The starting design is a 69-residue minibinder, a helix and a four-stranded sheet, set against a putative short chain type dehydrogenase.

Target sequence: MDVNVRGTQLVCSLAAKHMSPQCGGAMVVVTSIAGYNGQPRRSAYGTSKAAVAYLARCFATEWGHLGIRVNAIAPGYVLTPMARGIIESGATDAARIIGRTPLGRLAEPVEIARAAAFLLSSWSSYITGAELFVDGGWAAYGGSGEVNSF

Starting binder: MSEEELEKEFYRLFKLLAKFLKLFLNNKIKDEYLEYDDDDDVEIYVVVYDDGSKLRFVFHDGNLVIFLN

Predicted complex (target, then binder):
């Protein structure tokens, strides 16, 4: 917990140093759906990611006058090469993840990259202090059972 | 997942991000290099665009921060 939060504070402060001399910029901090949804046996990780999301809001308020925007992206389950290998090995249950994901699949890495690019670009010039969930609707679903059984 | 494996996945994300950010900036990538911050002991991956703006990527202690200025 402390390392994750402390590390984020360090990196964001470093980022601000580089931005100050140039008057403005945009920053994206990567959080997780685990920082929003409570998950068994992940309380330390989830607490740290929730804290990171809150830090992003604090930095947005502190640095807005410098023209610095700070936003967070909360990825859901992403189909990276490593995640694909873990799924193929049987180490995780993709069907359970998919069953609770409204879009019925894991995200592709490019889908996270596009969202980050938007938040770094001038197309999001009035967005700061926000957390964008890129999770196929995972965090939005609070029902019982599999979401795709309807 | 080890910190090294996580860093590799985030670096792949950074390369994709830099590519798609060209579309929003309507700019070409001019240069790529590593910076090192001696004060904080942190490596910073840098992409420079034709307009002089820089996309920076820092992965440190399991945290990823990306910034453009």
């Amino acid at each position: 917990m402390d390392v994750n939060v402390r590390g984020t504070q360090l990196v964001c402060s470093l980022a601000a140093k580089h931005m100050s001399p140039q008057c403005g910029g945009a920053m994206v901090v990567v959080t997780s759906i685990a920082g929003y949804n409570g998950q068994p046996r992940r309380s330390a990780y989830g607490t740290s990611k929730a804290a990171v999301a809150y830090l992003a809001r604090c930095f947005a308020t502190e640095w807005g006058h410098l023209g610095i925007r700070v936003n967070a992206i909360a990825p859901g389950y992403v189909l990276t090469p490593m995640a694909r290998g873990i799924i193929e090995s049987g180490a995780t249950d993709a069907a359970r993840i998919i069953g609770r994901t409204p879009l019925g699949r894991l995200a592709e890495p490019v889908e996270i990259a596009r969202a980050a690019a938007f938040l770094l670009s001038s197309w999001s010039s009035y967005i700061t202090g926000a957390e964008l969930f890129v999770d196929g609707g995972w965090a939005a679903y609070g029902g019982s059972g599999e979401v795709n059984s309807f | 997942m080890s910190e090294e494996e996580l860093e590799k996945e985030f670096y792949r994300l950074f390369k994709l991000l830099a590519k798609f950010l060209k579309l929003f900036l309507n700019n070409k990538i001019k240069d790529e290099y590593l910076e090192y911050d001696d004060d904080d002991d942190v490596e910073i991956y840098v992409v420079v665009y034709d307009d002089g703006s820089k996309l920076r990527f820092v992965f440190h202690d399991g945290n990823l921060v990306i910034f453009l200025n």

All structures and binding effects described here are computed, not measured.

The binder's last strand, residues 63–69, pairs with the target strand spanning A26 to V30. The binder's helix lies along the target helix that runs from P109 to L120, while the rest of its sheet covers the target helix bearing V11, L14 and H18. This design is the first lead, and each variant is built on and compared with the current lead.

The first variant, D61N+V65I+N69Q, leaves predicted affinity about the same. The binder's loop residue 61 leaves the target's V3, and I65 meets the same hydrophobic residues as valine did. At the binder's C-terminus, Q69 trades a hydrogen bond to the backbone of the target's H18 for bonds to S20 and G24. The lead stays.

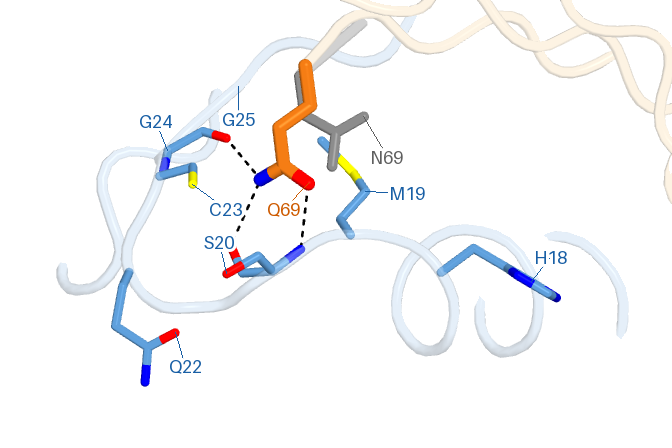
N69Q near the target's H18, M19, S20 and G24, with the old side chain gray, the new one orange and target residues blue. These views use one predicted model apiece and draw its polar contacts as dashes; the description keeps to bonds found in a majority of the models.

I66W, in the binder's last strand, is predicted to boost binding greatly. Isoleucine contributed only backbone pairing with the target's V28. Tryptophan keeps that pairing and lays its ring against the target's V28, V30 and A116, probably filling hydrophobic space between strand and helix. This variant becomes the current lead.

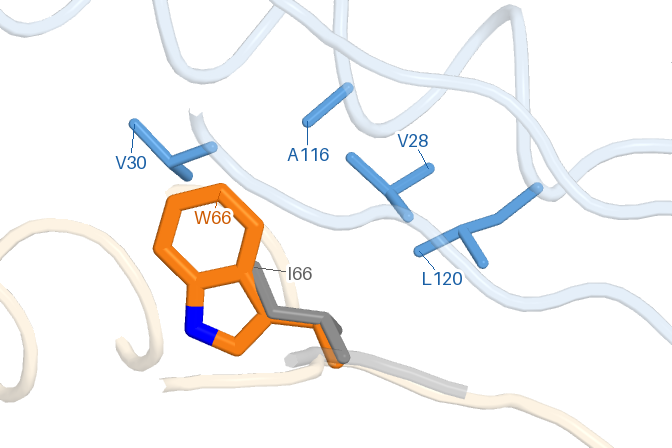
I66W with the target's V28, V30, A116 and L120.

With W66F, predicted affinity decreases. Phenylalanine retains the backbone pairing and touches the target's V30, but loses side-chain contact with V28 and A116. An aromatic ring alone seems insufficient, and W66 stays.

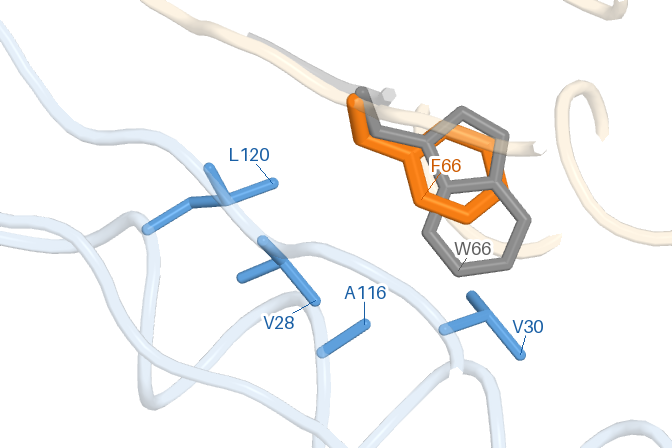
W66F with the target's V28, V30, A116 and L120.

W66L also scores below the current lead. Leucine reaches the target's V28 but not V30 or A116. Each smaller side chain covers only part of the site, suggesting that tryptophan's breadth is what matters.

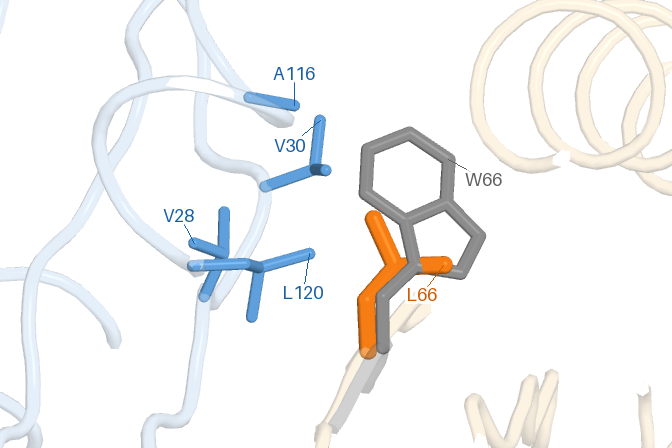
W66L with the target's V28, V30, A116 and L120.

F67M is predicted to diminish binding sharply. On the opposite face of the binder strand, phenylalanine nestles among the target's A15, H18, M19 and M27. Methionine holds only M19 and M27, so a flexible chain appears to be a poor substitute for the flat ring. F67 is kept.

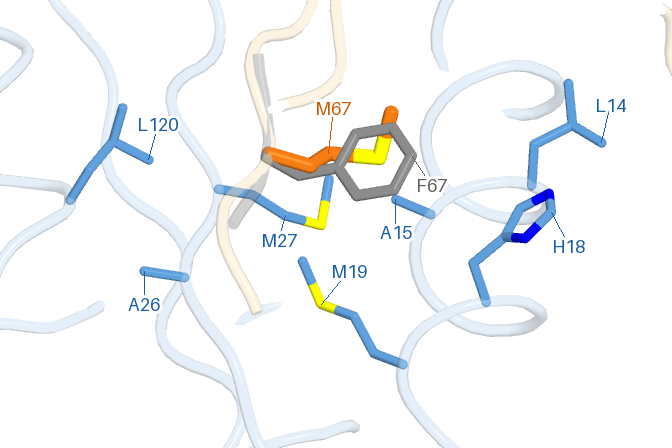
F67M with the target's A15, H18, M19 and M27.

The combination M1S+N63Q+W66M is predicted to be damaging. The binder's N-terminus lets go of the target's M82, Q63 lacks asparagine's hydrogen bond to the target's T8, and M66 misses V30 and A116. The decline fits the earlier losses at position 66, though it cannot be assigned to one replacement.

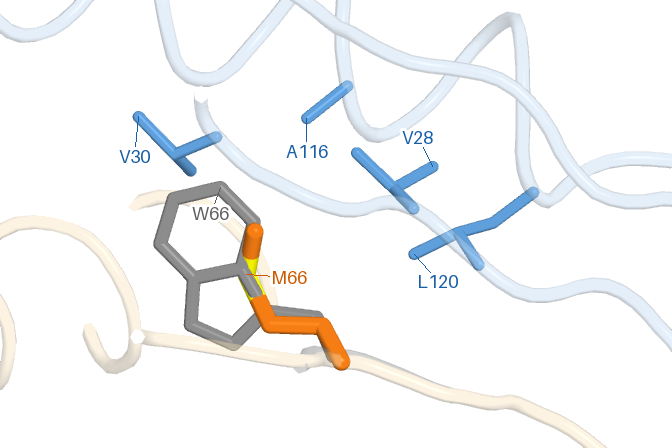
W66M with the target's V28, V30, A116 and L120.

E5A+L64W+V65S scores far below the current lead. The binder's helix position 5 only grazes the target's M82 either way, and W64 meets the target's V30 as leucine did. Serine at 65 keeps the target's V11 but gives up A15, M27 and V29. A small polar group in this hydrophobic patch is a plausible cause, although the bulk of W64 may contribute.

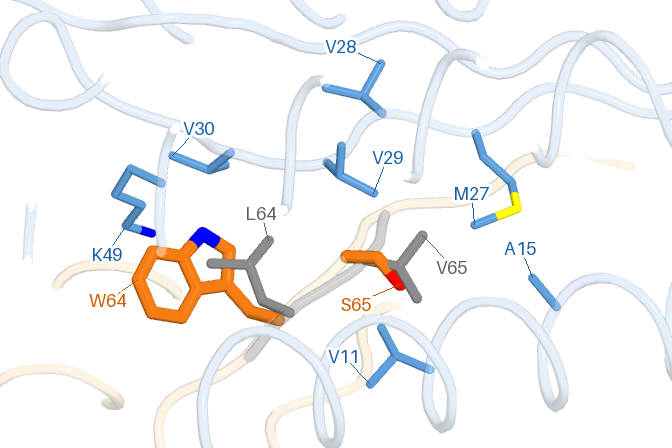
V65S and L64W with the target's V11, A15, M27, V29 and V30.

Predicted affinity increases with F20E, on the binder's helix. Phenylalanine rested against the target's V110 and R114. Glutamate preserves both contacts and adds a salt bridge to R114, the likely source of the gain: beside a positive side chain, a complementary charge can serve better than a hydrophobic ring. E20 joins W66 in the current lead.

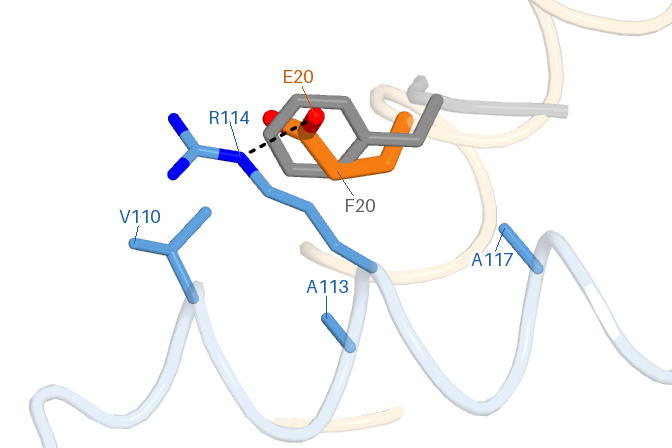
F20E with the target's V110, A113, R114 and A117.

D40F, in a binder loop, is predicted to be tolerated, with no clear gain. Aspartate touches the target's L14 and forms a salt bridge with K17, whereas phenylalanine spreads over L10, S13, L14 and K17. The added packing may simply offset the lost charge pair, and the lead is unchanged.

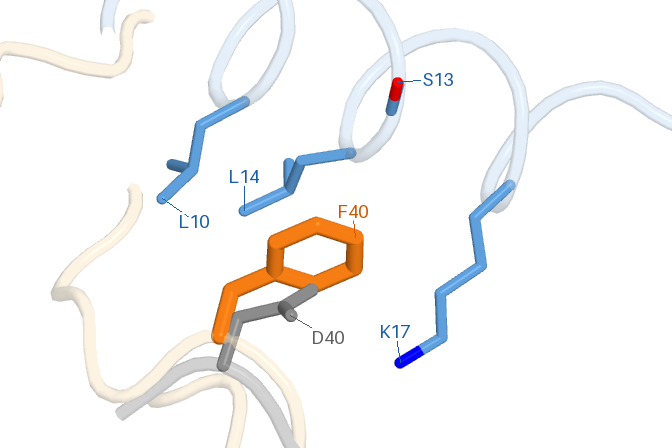
D40F with the target's L10, S13, L14 and K17.

For E20F+N63F+N69Q, predicted affinity decreases steeply. Restoring F20 removes the salt bridge to the target's R114. F63 reaches the target's N4, S48 and V52 but forfeits the hydrogen bond to T8, and Q69 again bonds to the backbone of S20 and G24. Undoing F20E probably explains some of the loss, and a large ring among polar neighbours may add to it.

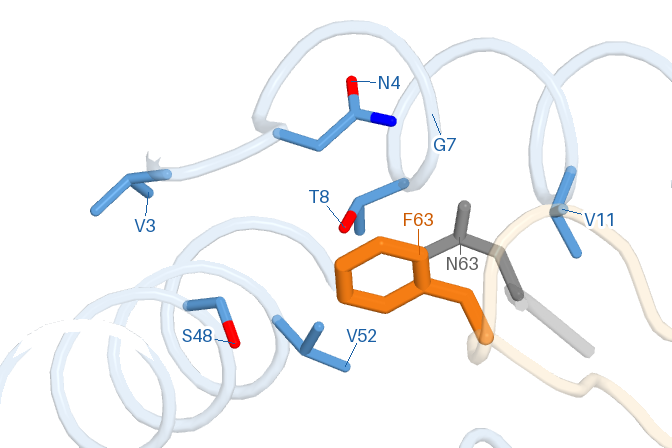
N63F with the target's N4, G7, T8, S48 and V52.

F67Y scores level with the current lead and is not adopted. Tyrosine keeps the ring contacts with the target's A15, H18, M19 and M27, and adds a hydrogen bond to H18. Taken with the methionine result, this suggests that the ring matters and the hydroxyl adds little.

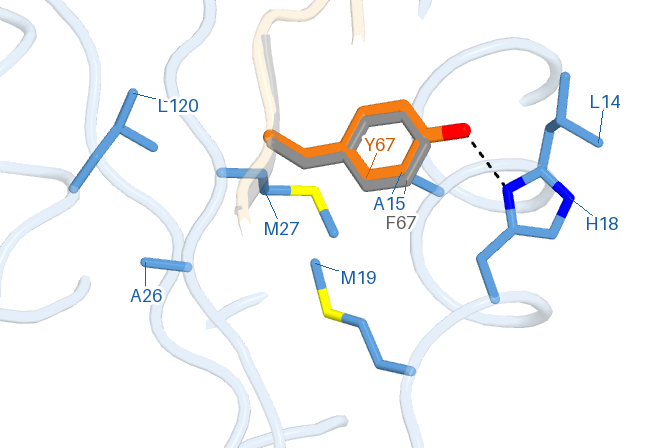
F67Y with the target's A15, H18, M19 and M27.

F24I+N63M+W66Y is predicted to diminish binding. On the binder's helix, I24 retains the target's A117 but loses F118, S121 and W123. M63 drops the hydrogen bond to the target's T8, and Y66 keeps only the backbone pairing with V28. Any of these could contribute, but giving up tryptophan has already proved unfavorable on its own.

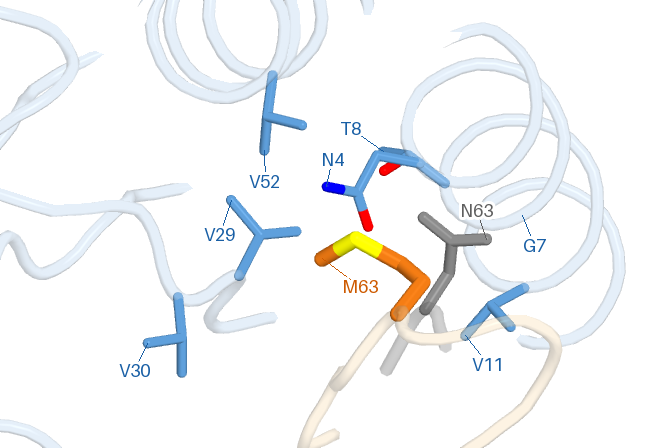
N63M with the target's G7, T8 and V52.

Predicted affinity hardly moves with L13I. This binder helix position stays against the target's I112 and A113 while losing P109. Either hydrophobic shape seems adequate, and leucine remains.

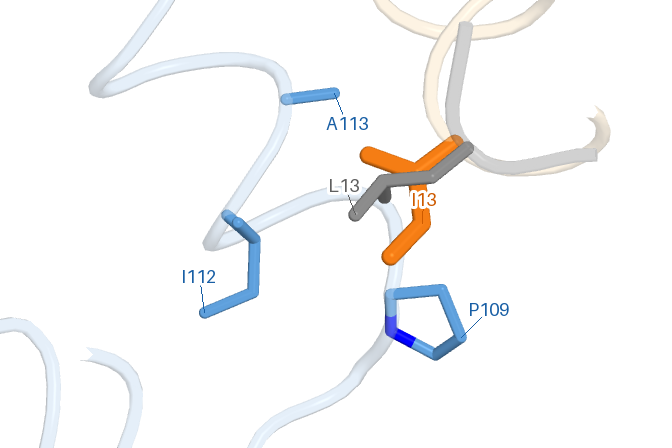
L13I with the target's P109, I112 and A113.

L17I+F24L+D40F is predicted to be advantageous. On the binder's helix, I17 keeps the target's A116 and A117 and exchanges L120 for A113, while L24 retains only W123. F40 again covers the target's L10, S13, L14 and K17. Since D40F alone was neutral, the helix replacements or the combination may be responsible, but the contacts offer no clear explanation. All three enter the current lead.

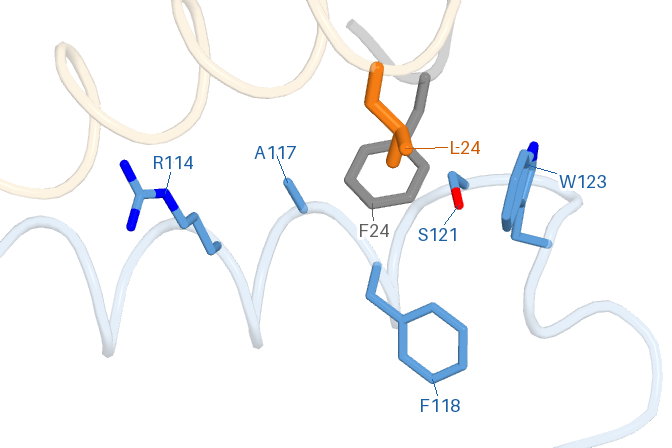
F24L with the target's A117, F118, S121 and W123.

F10V+N63K+W66I scores below this new lead. Valine on the binder's helix loses the target's V30, and K63 hydrogen-bonds to the target's N4 in place of T8. I66 touches the target's L120 but gives up the side-chain contacts with V28, V30 and A116. Thinner packing around V30 is a reasonable, though unisolated, explanation.

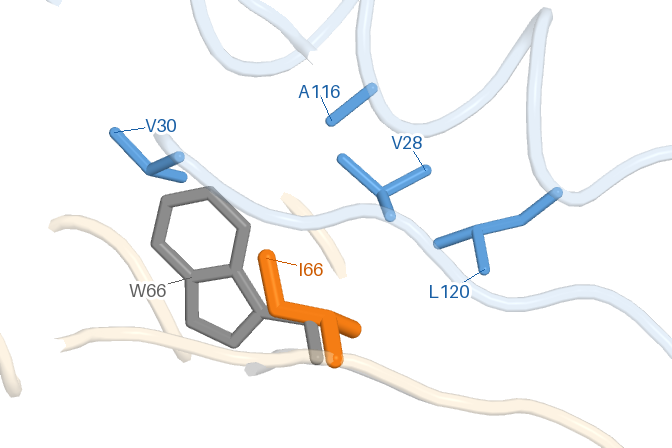
W66I with the target's V28, V30, A116 and L120.

N63Q alone has no appreciable effect on predicted binding. At the start of the binder's last strand, glutamine maintains the hydrogen bond to the target's T8 and adds one to N4, but leaves V11. This makes it a less likely culprit in M1S+N63Q+W66M. Asparagine stays.

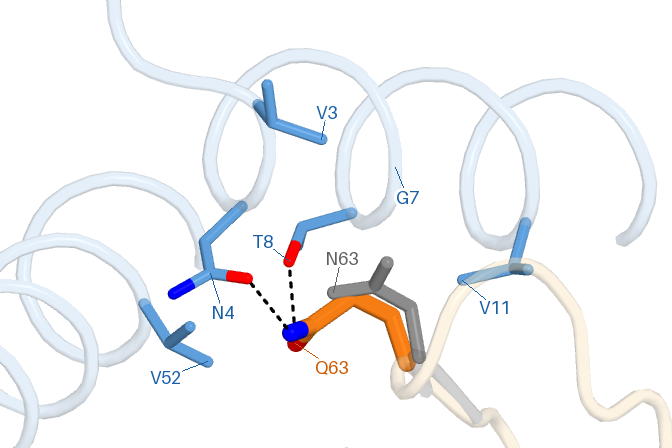
N63Q with the target's N4, G7, T8 and V11.

V42E, in the binder's second strand, is predicted to be tolerated but no better. Glutamate keeps valine's contact with the target's L14 and also reaches L10. Unlike E20 it forms no salt bridge, which may be why it brings no benefit. Valine is retained.

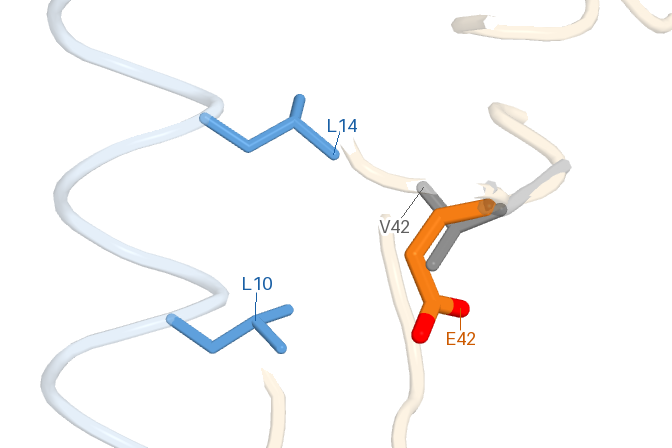
V42E with the target's L10 and L14.

E9R+L21I+N63E scores about the same as the current lead. On the binder's helix, position 9 only brushes the target's T80 with either charge, and I21 meets A117 and L120 as leucine did. E63 exchanges the hydrogen bond to the target's T8 for one to N4 and gains a salt bridge with K49. A new charge pair therefore does not guarantee a predicted gain, and the lead stands.

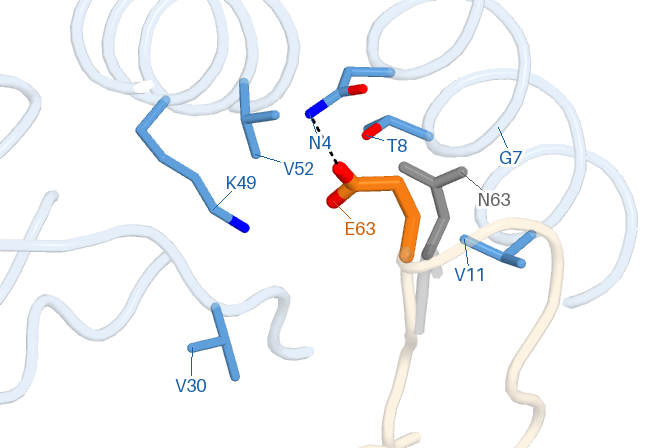
N63E with the target's N4, T8 and K49.

The best design overall carries L17I+F20E+F24L+D40F+I66W. It is predicted to bind far better than the starting design, with a confidently modelled interface.

Final binder: MSEEELEKEFYRLFKLIAKELKLLLNNKIKDEYLEYDDDFDVEIYVVVYDDGSKLRFVFHDGNLVWFLN

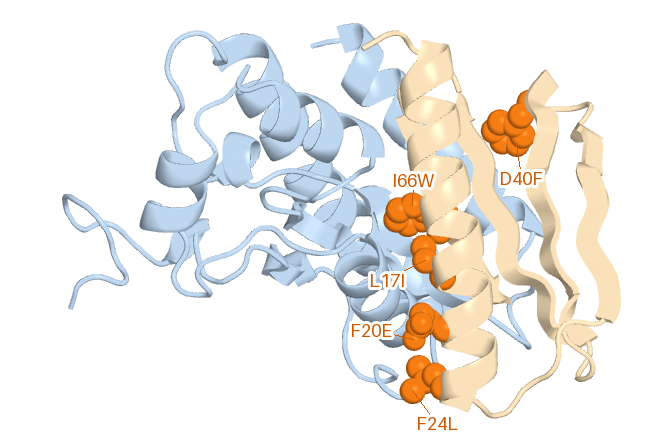
The final complex, with the target pale blue, the binder pale orange and side chains that differ from the start shown as orange spheres.

The predictions favor a binder strand that pairs with the target's A26 and V28 and carries hydrophobic side chains on both faces. Binder position 66 does best with tryptophan, spanning the target's V28, V30 and A116. Position 67 needs an aromatic ring, phenylalanine or tyrosine, against the target's A15, H18, M19 and M27. Position 65 appears to suit valine or isoleucine.

On the binder's helix, the predictions favor glutamate at 20, facing the target's R114, and aliphatic residues at 13, 17 and 21. I17, L24 and the loop's F40 are supported as a set. Binder position 63 accepts asparagine, glutamine or, in combination, glutamate, and position 42 tolerates a charge.

The replacements to avoid are smaller side chains at 66, methionine at 67 and, less certainly, serine at 65 or phenylalanine at 63. Extra hydrogen bonds around the edges bring little predicted benefit, while the largest gain comes from covering the hydrophobic surface beside the paired strand.